Scientist: The surface this binder covers is a patch of helices and loops, with hydrophobic side chains alongside several arginines. It belongs to a peptidoglycan/xylan/chitin deacetylase of the PgdA/CDA1 family, from Actinomycetospora.

The target sequence is: MTLLTALGRSVGPVLSGRVLFSLPTRAPRFALTVDDGPSPATTPALLDALARHGARASFFLLGDQAEAHPDLVARIAADGHELGNHTWRDEPTWTLPVAEFREKLHATQRVLTAHGPVRWFRPGSGWPTEAHLAVAEQVGLRCVLGSAAAIDGSGAGGPRSARLLDLVVRRGTIVVLHEGTPGRRAVAATVDALLARTARRGLAAVTLSELAG

The starting minibinder, 73 residues long, is: MTLKEEIEKYADDFAEKYRDDEADDEPLTEDEIDDAISFFANNSFNYLKHEIPLEDAMEAHKHARKYLRKQLQ

A model of the two together, with the target as the first chain:
């Protein structure tokens, strides 16, 4: 979900330069990023779709789900995908007191870094505040919001979502997708269709770190 | 170019590309229009080259929805 949905912008200040929407590049590459995993309901099929296309993605994982499903986190990492910190559970970041946010961010970081390096953070819905950004920066995390969000939170998904994404994906685009619930099973079909489309345009899906350079 | 004009320029380009991607010349269904409008509005900031205050972003989203619907119908 983008932070710029029609009514979804945070009431906090705009913090230019501290939040990534895209990663400009001359290389024909873009990033797929997926929020709210891991989940036995959605993650395996998503990984299968990525493998079929030889694509790599960045997974912004919830700490509580990562702790509950370490085998899935290990598979994400072993398949060459990047791990990102999506806080402890699915909740708006701006509603957490800063001290609680710090504790949850650190707890999630500990779970994830057992499986590989973690350099990126994506907040829950809403716009992160300056205070929350400062905490993430102290942990060594860069905030990534993305530049092209799928229509996957309303039951729409699969080929139509991929078609819409393909219209806007360019080199340096950061695509935002969601998994994690049975209602989001279409995410694998979205990825499969999008990767087929972008490959015909000569664009390759890579991790955020690979896109950054 | 004003924010409103900039949004309209990107909406026109988006509508053209979305229609050109159809396999035939059949009218778009209401679901296709609704999805395209939601997608464009939710991602409209990506078509702008500068940061926008929140109230301007909210107005831009409102305008983008109304304008794009006309272009797709």
């Amino acid at each position: 979900m983008t932070l710029l949905t029609a009514l979804g912008r945070s009431v906090g200040p705009v913090l230019s330069g501290r939040v990534l929407f895209s990663l400009p590049t001359r290389a024909p590459r873009f990033a797929l990023t997926v929020d709210d995993g891991p989940s036995p309901a959605t993650t395996p099929a998503l990984l299968d779709a990525l493998a079929r296309h030889g694509a790599r993605a960045s997974f912004f994982l919830l700490g509580d789900q990562a702790e509950a499903h370490p085998d899935l986190v290990a598979r994400i990492a072993a398949d060459g995908h990047e791990l990102g910190n999506h806080t402890w559970r699915d909740e708006p970041t701006w509603t957490l007191p800063v001290a609680e946010f710090r504790e949850k961010l650190h707890a999630t970081q500990r779970v994830l870094t057992a499986h590989g390096p973690v350099r990126w953070f994506r907040p829950g819905s809403g716009w992160p505040t300056e205070a929350h950004l400062a905490v993430a920066e102290q942990v060594g995390l860069r905030c990534v919001l993305g530049s092209a969000a799928a229509i996957d939170g309303s039951g729409a998904g699969g080929p139509r979502s991929a078609r819409l994404l393909d219209l806007v994906v360019r080199r340096g685009t950061i695509v935002v997708l969601h998994e994690g619930t049975p209602g989001r099973r279409a995410v694998a079909a979205t990825v499969d269709a999008l990767l087929a489309r972008t490959a015909r345009r000569g664009l390759a899906a890579v991790t955020l770190s690979e896109l950054a350079g | 170019m004003t924010l409103k004009e900039e949004i309209e320029k990107y909406a026109d380009d988006f509508a053209e590309k979305y229609r050109d991607d159809e396999a035939d010349d059949e009218p778009l269904t209401e679901d296709e229009i609704d999805d395209a409008i939601s997608f464009f509005a939710n991602n409209s900031f990506n078509y702008l080259k500068h940061e926008i205050p929140l109230e301007d972003a909210m107005e831009a989203h409102k305008h983008a929805r109304k304008y794009l619907r006309k272009q797709l119908q």

How do they fit together?

Colleague: Every structure and effect here is a computed prediction, with no experiment to confirm it. The binder's first helix lays F14 and Y18 against target L167, while its second sets F39 among target I151, L164, L165 and V168. Binder D21, E22 and D35 form salt bridges with the target's arginines.

Scientist: Does E32->L compromise recognition of the target?

Colleague: Yes, predicted recognition is severely compromised. Binder E32, in the second helix, only grazes target R160 and R163. Leucine removes a negative charge near those arginines, which may matter, but the mutant cannot be placed reliably on the target, so its contacts offer no explanation. The start remains the working design.

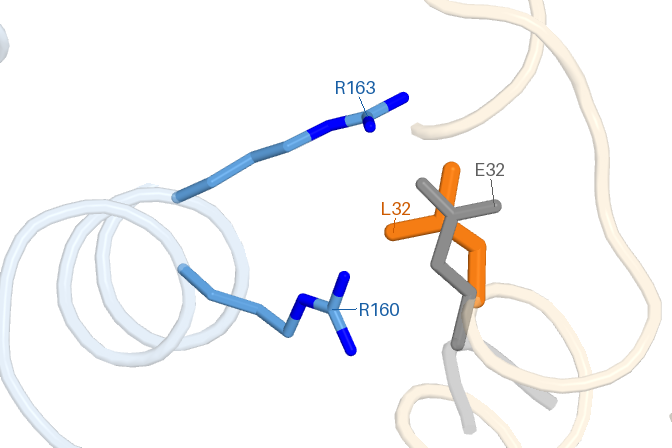
Binder E32->L beside target R160 and R163, with the old side chain gray, the new one orange and target residues blue. In every panel, a dashed line is a polar contact in that particular model; the text goes by what most predictions agree on, which may be fewer bonds.

Scientist: What is your best estimate of whether D21->E with N43->Y strengthens, weakens or preserves binding?

Colleague: Weakens it greatly, by this estimate, so neither is kept. In the binder's first helix, D21 forms salt bridges with target R163 and R197, and glutamate retains only the latter. In the second helix, tyrosine gives up N43's hydrogen bond to the backbone of target A149 and lies against target L7, S147, A148 and V168. The binder sits differently, perhaps to accommodate the ring, though either mutation could be responsible.

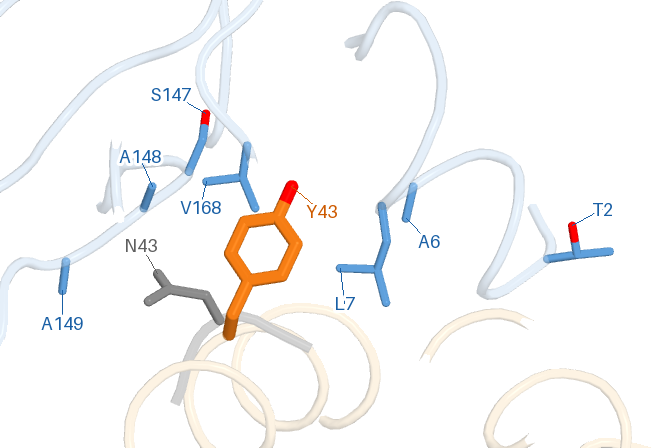
Binder N43->Y with target L7, S147, A148, A149 and V168.

Scientist: Does the E51->F mutant bind more tightly than the working design?

Colleague: Yes, it is predicted to bind far more tightly. Binder E51, in the second helix, has no lasting partner, whereas phenylalanine rests against target F21. The binder shifts, bringing its K49 onto target W127 and its H50 onto target F21 and L145, while its D35 loses packing against target R160. The aromatic pairing probably anchors this end of the helix by burying nonpolar surface. E51->F enters the working design.

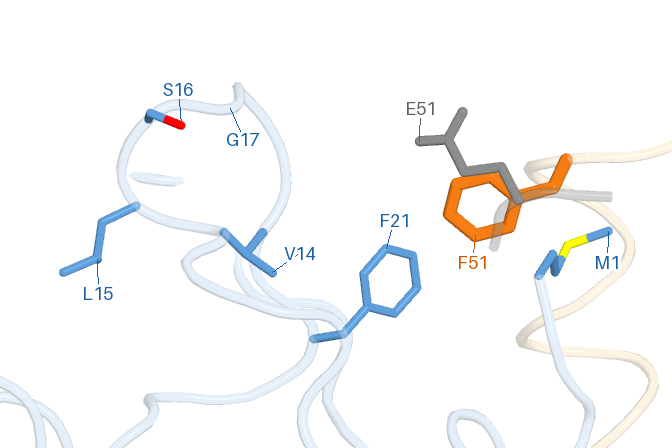
Binder E51->F with target V14, L15 and F21.

Scientist: Does E22->L compromise recognition?

Colleague: No, predicted recognition is about the same. Binder E22, in the loop between the helices, trades its salt bridge with target R163 for nonpolar contact with that residue. R163 also loses a hydrogen bond from the backbone of binder Y18 and a salt bridge with binder E32. The gains and losses may cancel, and the working design keeps its glutamate.

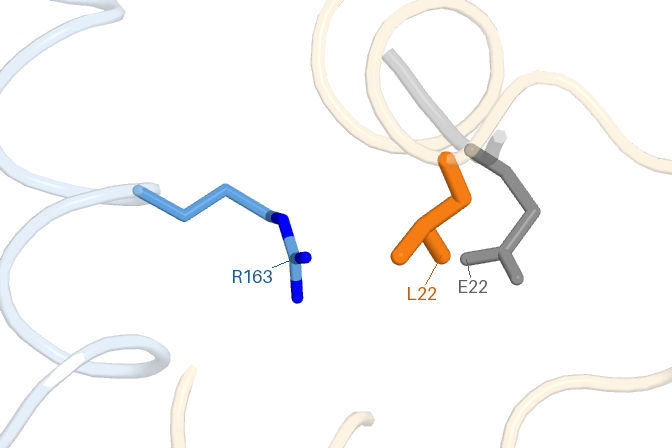
Binder E22->L beside target R163.

Scientist: Would you estimate that Y18->L with E32->L strengthens, weakens or preserves binding?

Colleague: Strengthens, by this estimate. In the binder's first helix, L18 keeps tyrosine's contact with target L167 and its backbone hydrogen bond to target R163, but no longer lies against R163 or L164. Binder position 32 exchanges a salt bridge with R163 for packing against target R160. Binder E26 now engages both arginines, D35 settles back against R160, and E22 loses its bridge.

Both mutations are carried forward. E32->L alone was very harmful in the starting design, so its effect seems to depend on its surroundings, and neither mutation can take sole credit.

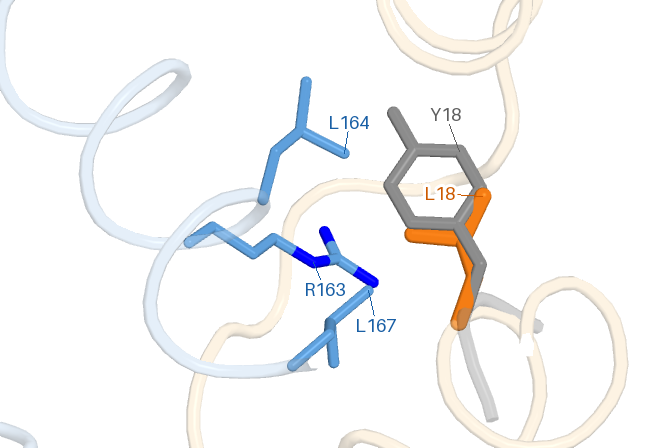
Binder Y18->L with target R163, L164 and L167.

Scientist: On this background, does the E22->L mutant bind more tightly than the working design?

Colleague: Yes, modelled binding is tighter, and the mutation is kept. This time binder E22 has no stable contact to sacrifice, which may be why the outcome differs. Leucine only brushes target R163. The backbone of binder D21 gains a hydrogen bond to R163, while binder E26 and D31 lose polar links to the target's arginines. These contacts don't clearly explain the gain.

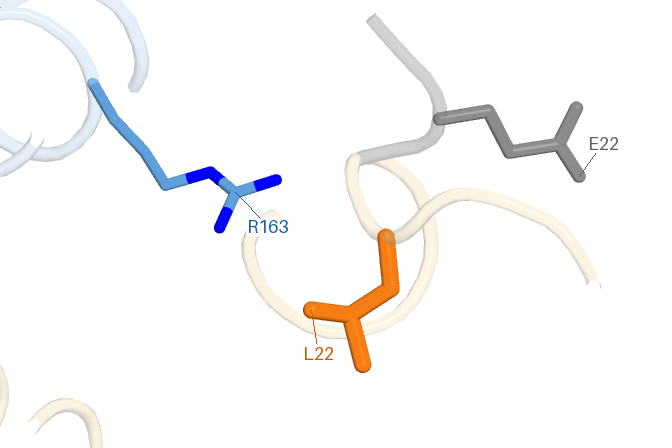
Binder E22->L next to target R163.

Scientist: Is recognition compromised by D21->T?

Colleague: Yes, it is predicted to suffer. Binder D21 pairs with target R163 and R197 and touches target L167. Threonine hydrogen-bonds to R163, but loses both salt bridges and the L167 contact. A neutral hydroxyl seems a poor substitute for a carboxylate between two positive charges, so aspartate stays.

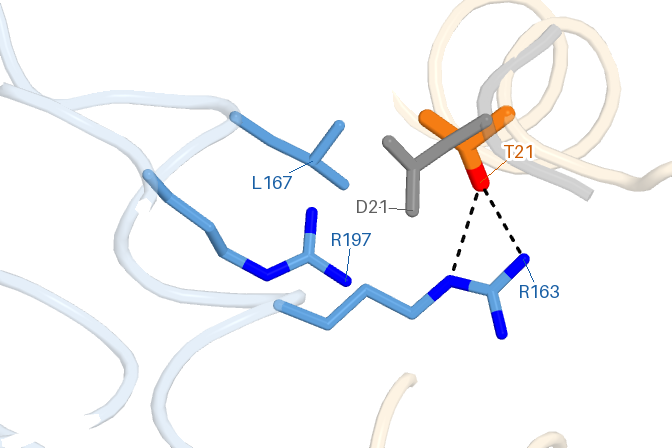
Binder D21->T with target R163, L167 and R197.

Scientist: What is your estimate for F14->I with D35->N: stronger, weaker or preserved binding?

Colleague: Much weaker, by this estimate. Binder F14 covers target L167 and V168, while the smaller isoleucine scarcely reaches V168. In the second helix, binder D35 lies against target I151 and forms a salt bridge with target R160; uncharged asparagine makes only glancing contacts. Binder D21, L32 and N43 lose packing too. Both hydrophobic cover and charge pairing are reduced, so the blame cannot be divided. Neither mutation is kept.

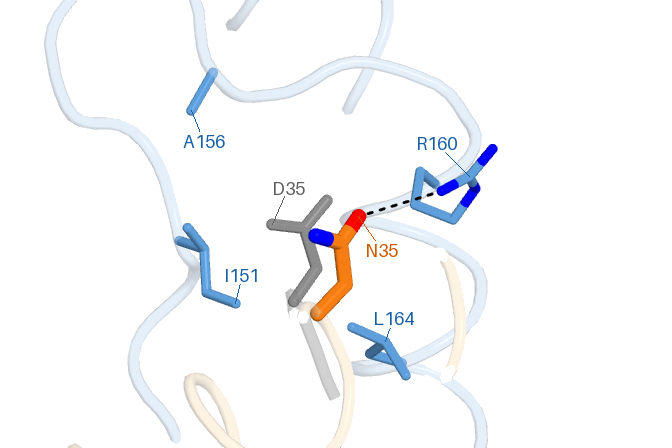
Binder D35->N with target I151, A156, R160 and L164.

Scientist: Does the F51->Y mutant bind more tightly than the working design?

Colleague: No, computed binding is essentially unchanged. Binder F51 sits against target L15 and F21. Tyrosine keeps F21 and meets target G12, P13 and V14 in place of L15. Either ring can cover F21, which suggests that this shared contact is what counts. The working design retains phenylalanine.

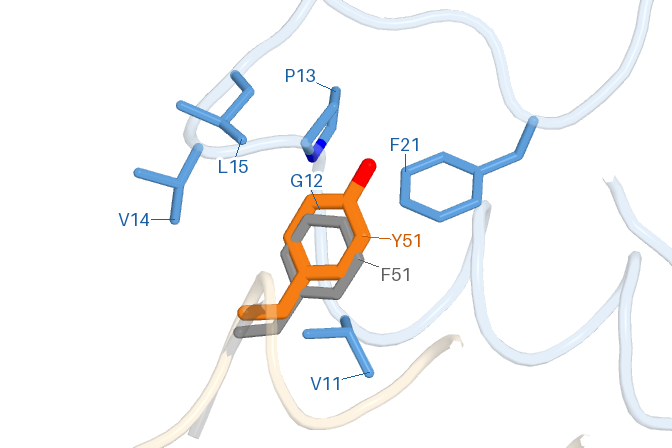
Binder F51->Y with target G12, P13, V14, L15 and F21.

Scientist: Do Y10->Q and D31->E together compromise recognition?

Colleague: No, recognition is expected to be largely unaffected. Binder Y10, in the first helix, touches target T2 and L3, and glutamine holds on to L3 alone. In the second helix, the longer E31 rests on target R160, which D31 only skims. Binder L32 gains contact with target R163, while binder D21 loses its backbone hydrogen bond there. These look like minor exchanges, and neither mutation is adopted.

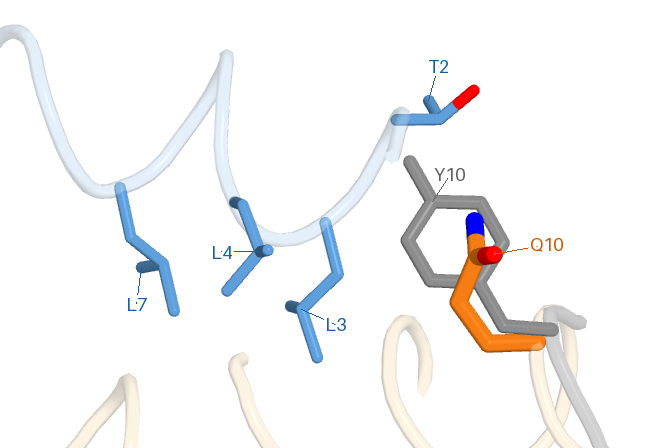
Binder Y10->Q with target T2, L3, L4 and L7.

Scientist: By your best estimate, does F39->S with K49->Y strengthen, weaken or preserve binding?

Colleague: It weakens predicted binding sharply. Both lie in the binder's second helix. Serine keeps F39's contacts with target I151 and L164 but cannot reach L165 or V168. Binder K49 lies against target W127, whereas tyrosine merely grazes target G126, and neighbouring binder H50 comes away from target F21 and L145. New contacts from binder K17 and D31 do not compensate. Underfilling the hydrophobic patch is a plausible cause, but so is the disruption around position 49. Both mutations are dropped.

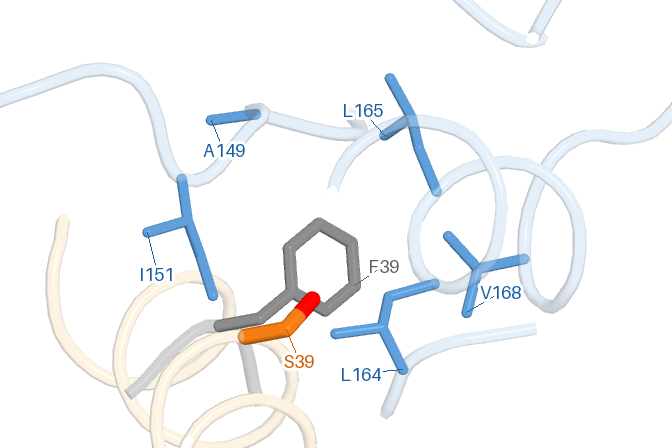
Binder F39->S with target I151, L164, L165 and V168.

Scientist: Is the Y10->K mutant a tighter binder than the working design?

Colleague: No, predicted binding hardly changes. Lysine gives up tyrosine's contacts with target T2 and L3 and finds no regular partner. Binder F51 picks up target L4, and binder D21 loses its backbone hydrogen bond to target R163. Together with the glutamine mutant, this suggests that the ring at binder position 10 contributes little. The working design is unchanged.

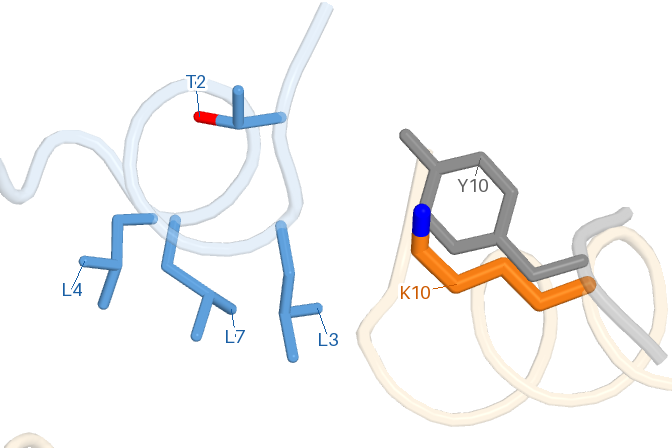
Binder Y10->K with target T2, L3, L4 and L7.

Scientist: Does F14->W with K17->R compromise recognition?

Colleague: Yes, modelled recognition is compromised. In the binder's first helix, tryptophan keeps F14's contacts with target L167 and V168 and adds L164. Binder K17 sits near the like charge of target R170, while its arginine replacement hydrogen-bonds to the backbone of target L167. Binder L32 gains packing with target R163, and binder D35 loses it with target R160. Most of this looks favorable, so the contacts don't readily explain the decline. Neither mutation is kept.

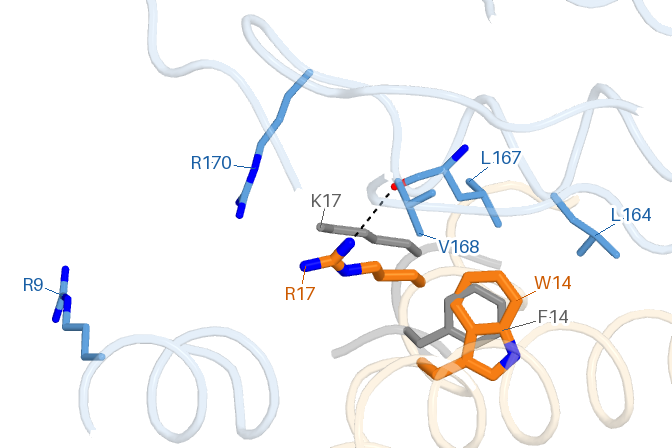
Binder F14->W and K17->R with target L164, L167, V168 and R170.

Scientist: Would you expect D13->E to strengthen, weaken or preserve binding?

Colleague: Preserve it, by this estimate. Neither acid at this position in the binder's first helix makes persistent contact with the target. The charge is the same, and an extra methylene presumably has little to act on. D13 stays.

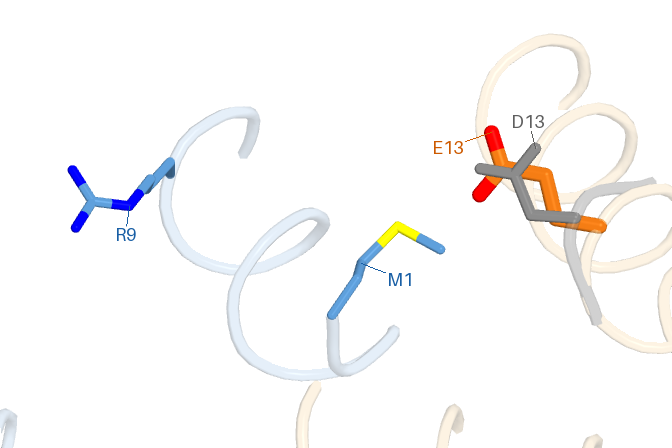
Binder D13->E with target M1 and R9.

Scientist: Does the D35->E mutant bind more tightly than the working design?

Colleague: No, computed binding is about level. Glutamate retains aspartate's packing against target I151 and R160 and the salt bridge with R160. It also reaches target L164 and hydrogen-bonds to target S161. Binder A36 and S38 gain contacts, while binder D21 loses its backbone hydrogen bond. Either acid appears to serve, and the extra contacts bring no clear benefit, so D35 remains.

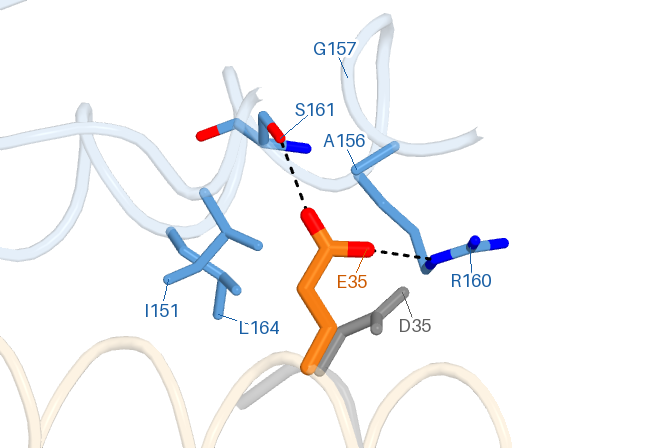
Binder D35->E with target I151, R160, S161 and L164.

Scientist: Do Y10->I and F39->D compromise recognition?

Colleague: Yes, predicted recognition falls steeply. Binder I10 keeps tyrosine's contacts with target T2 and L3 and adds M1. Binder D39 retains only target L164 from the patch that phenylalanine covers. The binder shifts, gaining contacts through its K17, S44 and F51 but losing some through L32, N43 and H50. Since position 10 tolerates other changes, a charge on that hydrophobic patch is the likelier cause, though it isn't isolated. Neither mutation is carried forward.

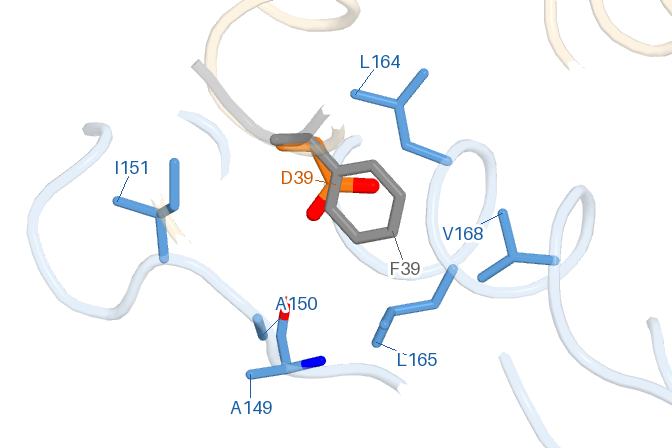
Binder F39->D with target I151, L164, L165 and V168.

Scientist: What is your estimate for F40->I with Y47->G: does it strengthen, weaken or preserve binding?

Colleague: Weakens it greatly, by this estimate. In the binder's second helix, position 40 has no sustained target contact with either side chain. Binder Y47 rests against target F21, while glycine only skims target L4. The binder moves, gaining contacts through its F14 and K17 while L32 and D35 lose packing with target R160, and N43 with target A148. Glycine removes a ring and tends to destabilize helices, and F40 may support the binder's own fold, so either could contribute. The working design stands.

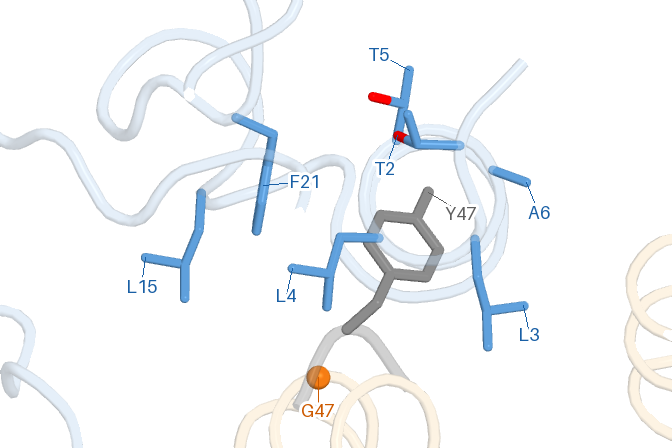
Binder Y47->G with target L4, L15 and F21.

Scientist: Which design comes out best overall?

Colleague: The one carrying Y18->L, E22->L, E32->L and E51->F. It is predicted to bind far better than the start, and its interface is modelled with confidence.

Its sequence is: MTLKEEIEKYADDFAEKLRDDLADDEPLTEDLIDDAISFFANNSFNYLKHFIPLEDAMEAHKHARKYLRKQLQ

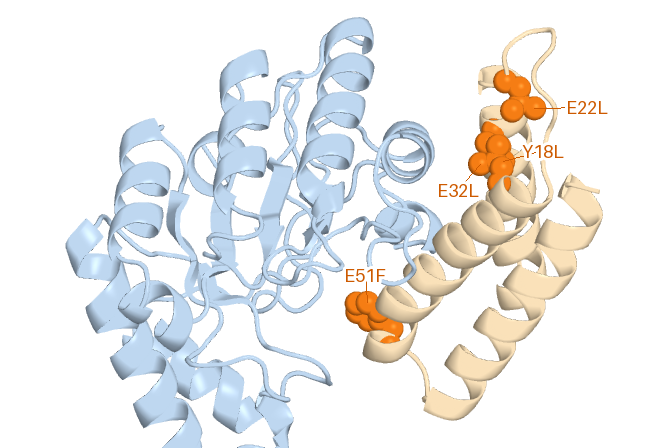
The whole final complex, with the target pale blue, the binder pale orange and side chains that differ from the start as orange spheres.

Scientist: So what does this target want from a binder?

Colleague: The predictions favor covering two hydrophobic areas. Around target F21, they favor phenylalanine or tyrosine at binder position 51, the clearest single gain, with binder Y47, K49 and H50 extending the contact. Across target I151, L164, L165, L167 and V168, they favor binder F39 and F14, although that evidence comes from paired mutations.

At the target's arginines, they favor aspartate at binder position 21 and either acid at 35. Leucines at binder 18, 22 and 32 suit the final combination, but their value appears to depend on context. Binder positions 10 and 13 tolerate the changes tried.

The predictions disfavor losing the charge at binder position 21. They also disfavor the combinations that put a small polar or charged residue at 39, resize F14, neutralize D35, replace the backbone-binding N43 with a bulky ring, or put glycine at 47.